Fitting a minibinder to arsenate reductase

The surface this binder covers on arsenate reductase from Fulvivirga is largely helical, with exposed tyrosines and isoleucines lying beside charged side chains. The binder is a helical protein of 65 residues. All structures and binding outcomes here are computed predictions, and none comes from an experiment.

Target sequence: MMVKDNEILFIYNPTSIKDREALAYANSLKHYKVKEYDVTKQVPTKRQLAELSEKLGVGIHSLVNHKSETYIEKYQHADLDRDDLLKAIVKSPSIIKTPIAEFKNTAEFVDSTYEFIKKDMKNK

Starting binder: SLTPKAEAYLKVFAAYGVPTAAIRARLERMSDEEADREAERLFHEFSEEFGQEATTRAFKEVLEQ

Here is the predicted structure of the unmutated complex.
């Protein structure tokens, strides 16, 4: 997905308090225009997921929250290859590991608001 | 002693006027991983009660000190 120099594409799940906390911090950053991407309302395409994994520097398996209820119930016992994982994510976007902050040339998982703030402070 | 992460959470609680001595004592009886998870759980409760914008601002101030 195209992200400009002064933008953050914030990919999140609004049912997660952790994601909402991190989004609030992202929105407080005055030098960025934050574009909210709610995974429960907009399902990423397989191409977008592949591009996102490349920006993150990880394989498709790392885009999956292996602790999510849907993953555990439907997918944890399946031996899914890369294409099957992409199909699973598109069918069940709640299994995406969120939040993700996507910048023009990089992306990062936001494991907690604490870590997000600490990393942002180091970049100043 | 607590991790820097757990300490930061306690400073946010203190900024909200919450007495932290009992919380600290309880966290110090846990492993670092358990204490960090419990401090984060308490922080989520605070953020829901006081709002994500206000708690984020307090967190930023604590980490800048």
């Amino acid at each position: 997905m195209m992200v400009k120099d002064n933008e953050i594409l914030f990919i999140y799940n609004p049912t997660s308090i952790k994601d909402r906390e991190a989004l609030a911090y992202a929105n407080s950053l005055k030098h960025y225009k934050v574009k909210e991407y709610d995974v429960t309302k907009q399902v990423p395409t397989k191409r977008q997921l592949a591009e996102l994994s490349e920006k993150l520097g990880v394989g498709i398996h790392s885009l999956v929250n292996h602790k999510s209820e849907t993953y555990i119930e439907k997918y944890q016992h399946a031996d899914l290859d890369r294409d099957d994982l992409l199909k699973a994510i598109v069918k069940s976007p709640s299994i995406i590991k969120t939040p993700i902050a996507e910048f023009k040339n990089t992306a990062e998982f936001v494991d907690s608001t604490y870590e997000f703030i600490k990393k942002d402070m180091k970049n100043k | 002693s607590l991790t820097p992460k757990a300490e930061a959470y306690l400073k946010v609680f203190a900024a909200y006027g919450v007495p932290t001595a009992a919380i600290r004592a309880r966290l110090e009886r846990m492993s670092d991983e358990e204490a960090d998870r419990e401090a984060e759980r308490l922080f989520h409760e605070f953020s829901e009660e006081f709002g994500q914008e206000a708690t984020t601002r307090a967190f930023k101030e604590v980490l800048e000190q």

Each mutant is made from, and compared with, the best binder so far, called the reference.

1. Is the binder improved by K5Y+F43M+H44N? Lys5 in helix 1 touches target Tyr114. In helix 3, Phe43 meets target Glu21, while His44 hydrogen-bonds to that glutamate and touches Ile17 and Lys18. Prediction: It appears not; binding worsens greatly. No reliable binding position emerges. Losing the histidine's hydrogen bond may contribute, though the three effects cannot be separated.

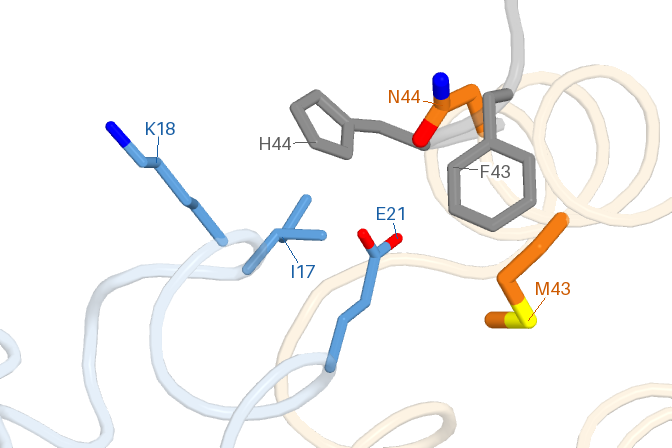
H44N and F43M near target Ile17, Lys18 and Glu21, with old side chains gray, new ones orange and target residues blue. Each close-up shows one of several predicted models, with close polar atoms joined by dashes; a bond that most other predictions lack is treated as absent in the text.

2. Could E40D+K60Y give the binder a tighter hold? Glu40 in helix 3 grazes target Ser112, and Lys60 in helix 4 lies against target Tyr25. Prediction: No, a much looser hold. The mutant's placement is uncertain. A rigid ring may fit poorly where the flexible lysine lay.

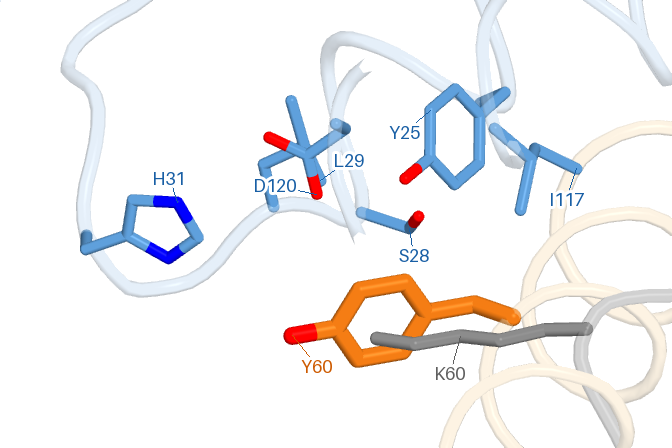
K60Y with target residues including Tyr25, Ser28 and Ile117.

3. What is the expected outcome of R26E+S47T+L63N? Arg26 in helix 2 has no lasting target contact, and Ser47 in helix 3 hydrogen-bonds to target Glu21. Leu63 in helix 4 touches target Tyr114, Ile117, Lys118 and Met121. Prediction: Probably improved binding, making this the new reference. The binder shifts: its Asn63 hydrogen-bonds to target Ser28, its Thr47 meets Ile17 and Glu21, and its Glu26 stays clear. Binder Gln52 and Thr55 now reach target Ala24, whose backbone hydrogen-bonds to binder Thr56. This new seating of helix 4 plausibly outweighs the contacts it gives up.

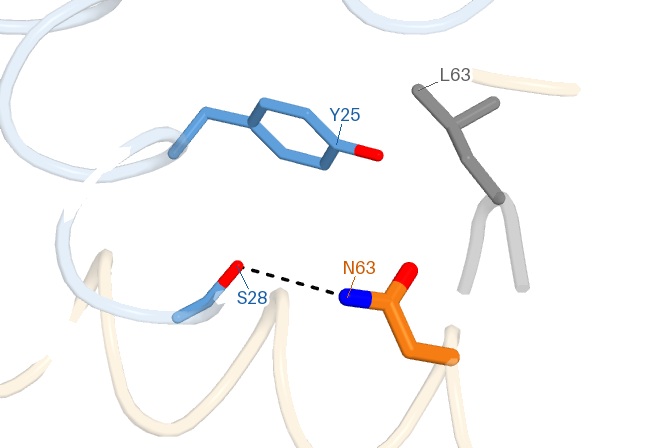
L63N beside target Tyr25 and Ser28, with the old binder overlaid on the new pose.

4. Would the binder bind better or worse after K5S+T56A? Lys5 touches target Tyr114, while Thr56 bonds to the backbone of target Ala24 and contacts Asn27 and Ser28. Prediction: Much worse, apparently. No dependable complex forms in the model. Alanine lacks threonine's hydroxyl and serine has little of lysine's reach, so either could be responsible.

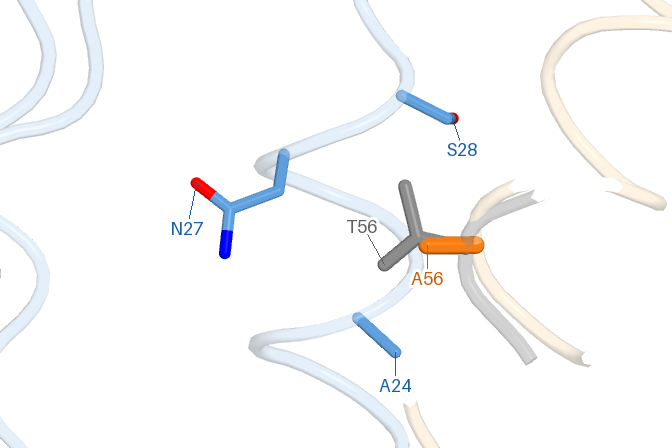
T56A beside target Ala24, Asn27 and Ser28.

5. Would one expect A6V+T56L+N63A to bind less well than the reference? Ala6 in helix 1 makes no consistent contact, whereas Thr56 and Asn63 hydrogen-bond to target Ala24 and Ser28, respectively. Prediction: Yes, far weaker binding is expected. The new contacts are unresolved, but neither leucine nor alanine has a side chain that can hydrogen-bond, which may unseat helix 4.

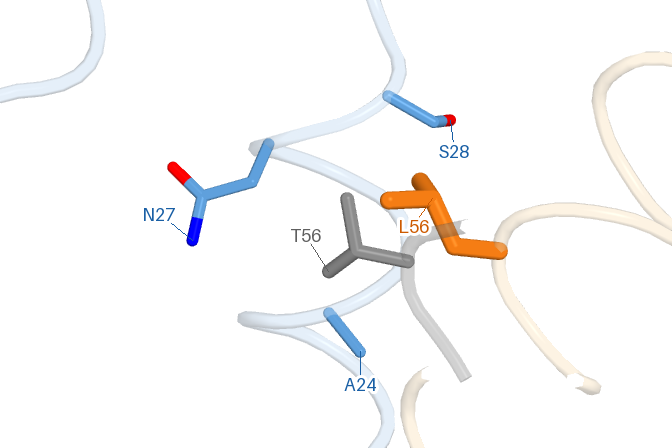
T56L beside target Ala24, Asn27 and Ser28.

6. Does E40K+F59T improve the binder? Glu40 now has no regular partner, while Phe59 in helix 4 sits among target Ala24, Tyr25 and Ile117. Prediction: It appears not; binding drops sharply. The binder finds no clear seat. Small, polar threonine probably cannot cover this hydrophobic patch, although the charge reversal could also matter.

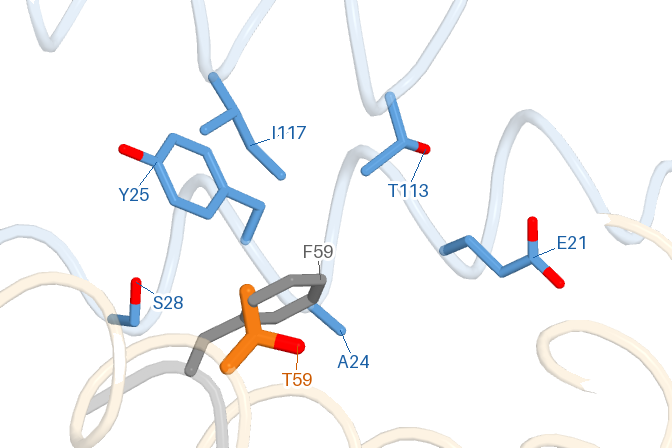
F59T with target residues including Ala24, Tyr25 and Ile117.

7. Could K5I+F43Y tighten the hold? Lys5 rests on target Tyr114, and Phe43 on target Glu21 and Thr113. Prediction: No, the hold is far looser. Where the mutant sits is unclear. Tyrosine's extra hydroxyl may crowd the interface, or branched isoleucine may follow the target's ring less well than lysine.

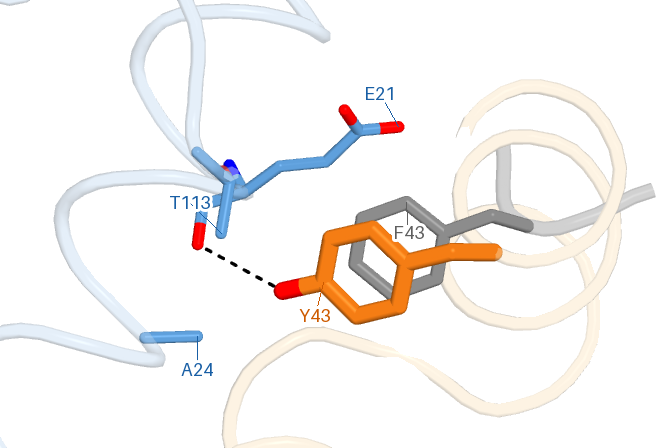
F43Y near target Glu21, Ala24 and Thr113.

8. What should we expect from E48D+F59R? Glu48 in helix 3 touches target Ile17 and forms a salt bridge with Arg20, while Phe59 covers target Ala24, Tyr25 and Ile117. Prediction: Probably greatly diminished binding. No trustworthy arrangement is found. Arginine would bring a charge into a hydrophobic patch, and aspartate shortens the reach toward the target.

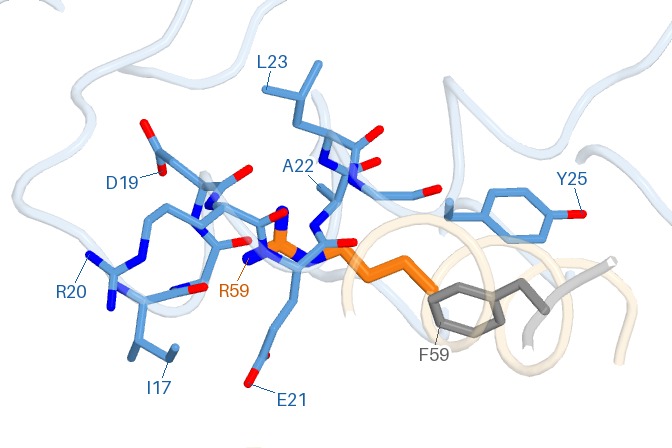
F59R with the target stretch from Ile17 to Tyr25.

9. Would binding be better or worse after K5D+A8G+K60N? Lys5 and Ala8 in helix 1 both contact target Tyr114, and Lys60 now lies against target Ser28. Prediction: Far worse, it seems. The model cannot settle on an interface. All three changes remove packing surface, and glycine may also destabilize the helix.

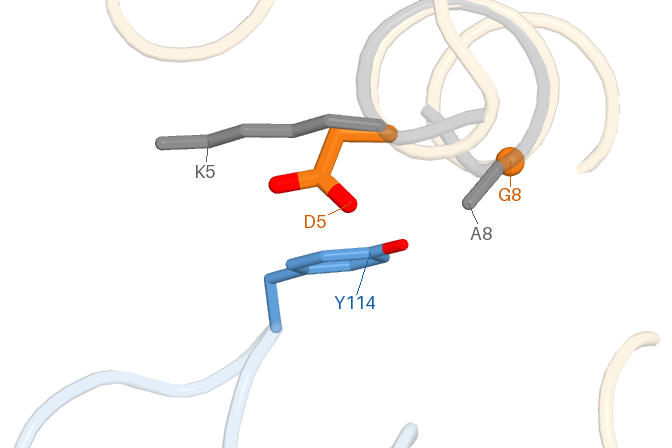
K5D and A8G beside target Tyr114.

10. Should K5W+H44N bind less well than the reference? Lys5 meets target Tyr114, while His44 touches target Ile17 and hydrogen-bonds to Glu21. Prediction: Yes, much weaker binding is anticipated. The binding geometry is uncertain. Asparagine may be too short to keep the hydrogen bond, but both mutants carrying it also put a ring at binder position 5.

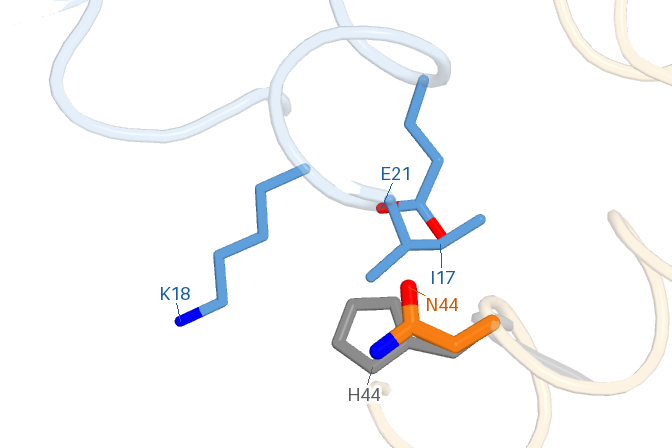
H44N near target Ile17, Lys18 and Glu21.

11. Is K5A+E48D+F59Y an improvement? Lys5 contacts target Tyr114, Glu48 pairs with target Arg20, and Phe59 fills the patch around target Tyr25. Prediction: Apparently not; binding is far poorer. No well-defined complex emerges. Even one added hydroxyl may be unwelcome in that patch, though the two shortened side chains could equally explain the loss.

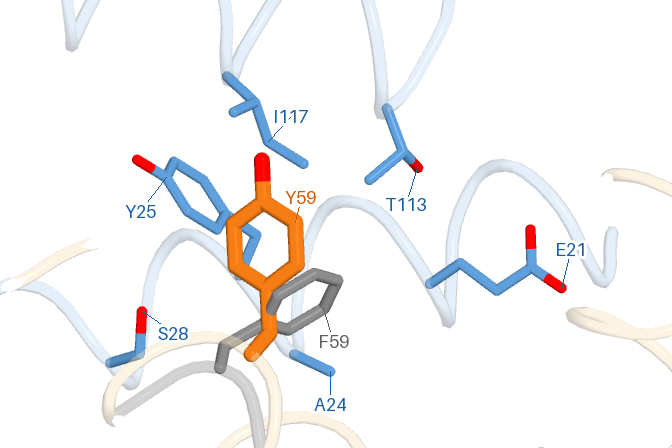
F59Y with target residues including Ala24, Tyr25 and Ile117.

12. Might A8R+Y9F give a tighter grip? Ala8 sits against target Tyr114, which binder Tyr9 only brushes. Prediction: No, a much looser grip. The mutant cannot be placed reliably. Arginine's charge may suit this surface poorly, or the binder's tyrosine hydroxyl may have a role that the contacts do not reveal.

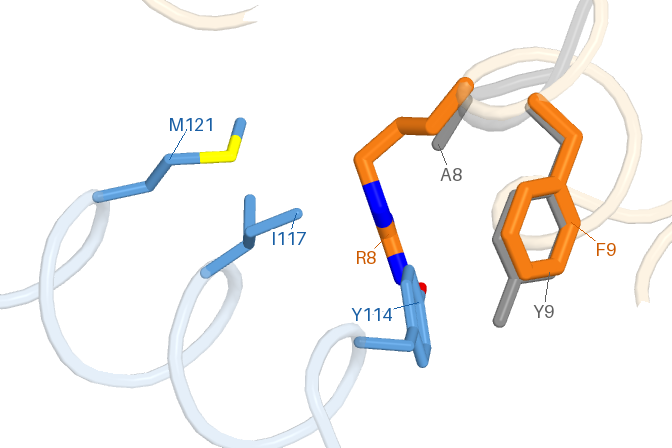
A8R and Y9F near target Tyr114, Ile117 and Met121.

13. What is the likely outcome of E48Q+K60L+E64V? Glu48 pairs with target Arg20, Lys60 touches target Ser28, and Glu64, late in helix 4, just reaches target Lys30. Prediction: Probably much diminished binding. The interface is left undefined. Three charges disappear together, and the two hydrophobic replacements may be poor partners for this polar edge of the site.

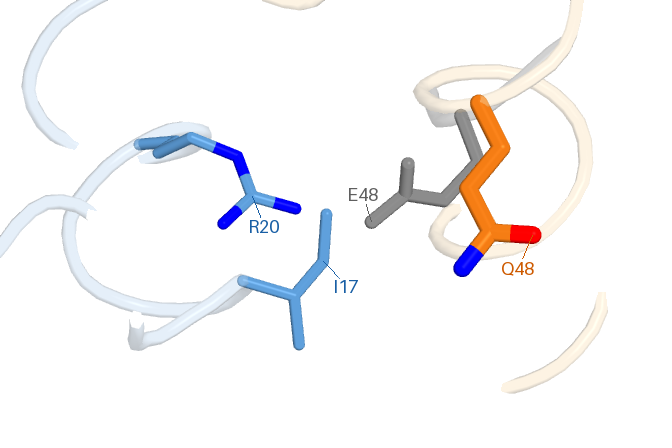
E48Q beside target Ile17 and Arg20.

14. Would the binder do better or worse with A8F+E64D? Ala8 offers target Tyr114 a methyl group, and Glu64 has a glancing contact with target Lys30. Prediction: Much better, and this mutant becomes the reference. Binder Phe8 lies against both Tyr114 and Ile117 of the target, while binder Asp64 forms a salt bridge with target Lys30. Broader hydrophobic cover and a better-placed charge could both contribute.

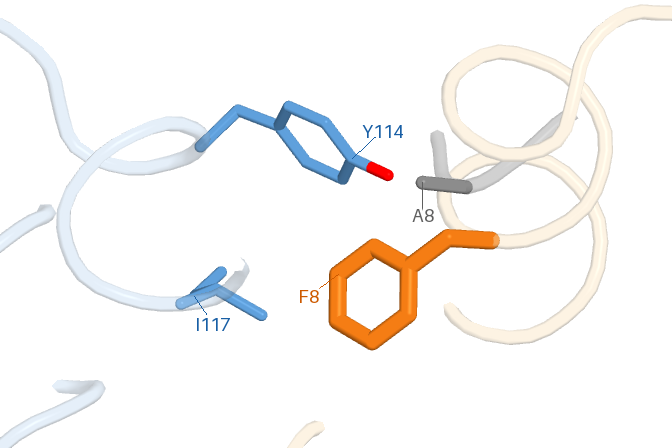
A8F beside target Tyr114 and Ile117.

15. Would one expect P4E+M30L+T47F to bind less well than the reference? Pro4 in helix 1 skims target Tyr114, Met30 in a loop has no stable target contact, and Thr47 touches target Ile17 and Glu21. Prediction: No, better binding is expected, and all three changes are kept. Binder Phe47 spreads over target Ile17, Arg20 and Glu21, while binder Glu4 makes only faint contact and Leu30 stays clear. The ring's packing may explain the gain, even though binder Glu48 loses its salt bridge and Thr56 loses some contact with target Ala24.

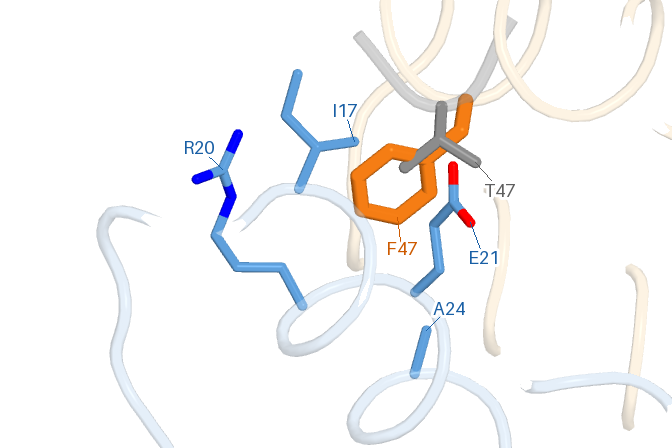
T47F among target Ile17, Arg20, Glu21 and Ala24.

16. Is the binder improved by F8E+F59V? Phe8 covers target Tyr114 and Ile117, and Phe59 covers target Ala24, Tyr25 and Ile117. Prediction: It appears not; binding worsens greatly. The binder sits differently, with its Val59 on target Tyr114 and Ile117. Its Glu8 still touches Tyr114 and pairs with target Lys118, but lies near target Glu115. That repulsion and the loss of two rings probably outweigh the new salt bridge.

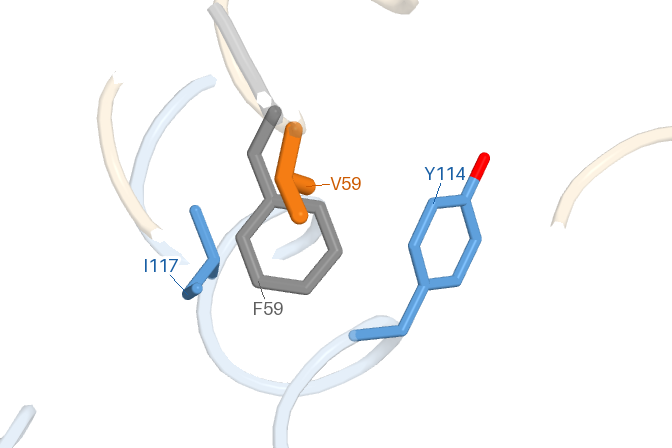
F59V near target Tyr114 and Ile117, with the old binder overlaid on the new pose.

17. Could T55I+K60H strengthen the hold? In helix 4, Thr55 touches target Ala24 and Lys60 touches target Ser28. Prediction: No, the hold is much looser. Binder His60 reaches target Ser28 and Lys30, and binder Thr56 regains its packing against Ala24. However, binder Ile55 has no lasting contact and Tyr9 leaves target Tyr114. These modest differences do not fully explain so large a loss.

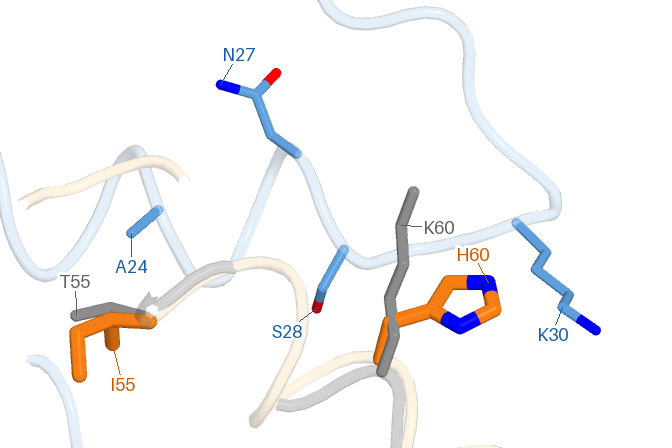
K60H and T55I near target Ala24, Asn27, Ser28 and Lys30.

The best design overall is mutant 15, which carries P4E+A8F+R26E+M30L+T47F+L63N+E64D, with position 47 having begun as serine. It is predicted to bind far better than the starting binder, through a well-defined interface.

Final binder: SLTEKAEFYLKVFAAYGVPTAAIRAELERLSDEEADREAERLFHEFFEEFGQEATTRAFKEVNDQ

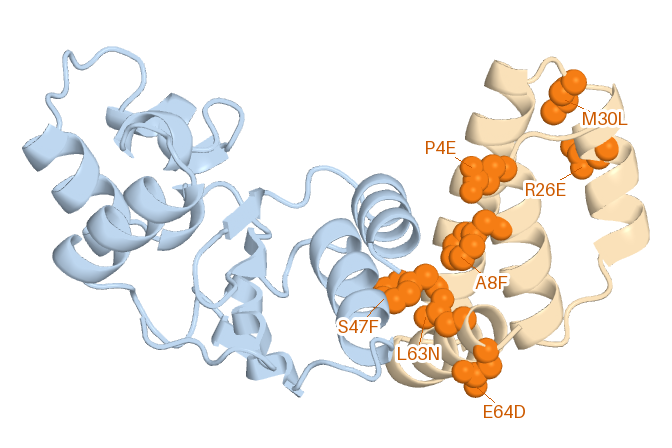
The final complex, with the target pale blue, the binder pale orange and side chains that differ from the start as orange spheres.

So what does this target want? The predictions favor phenylalanine at three binder positions: 8 on target Tyr114 and Ile117, 59 on Ala24, Tyr25 and Ile117, and 47 across Ile17, Arg20 and Glu21. Binder Lys5, Tyr9 and Phe43 add packing beside them.

Around those rings, they favor polar side chains with definite partners: binder His44 with target Glu21, Thr56 with the target's Ala24 backbone, Asn63 with target Ser28, and Asp64 with target Lys30. The salt bridge to target Arg20 appears dispensable, at least with binder Phe47 present.

The predictions disfavor mutants with a smaller or more polar residue at binder position 59, a charge or glycine at 8, or a nonpolar side chain at 56, as well as those replacing binder Lys5, Phe43, His44, Glu48 or Lys60. Because every mutant combines changes, these preferences are inferred from groups of changes rather than established one residue at a time.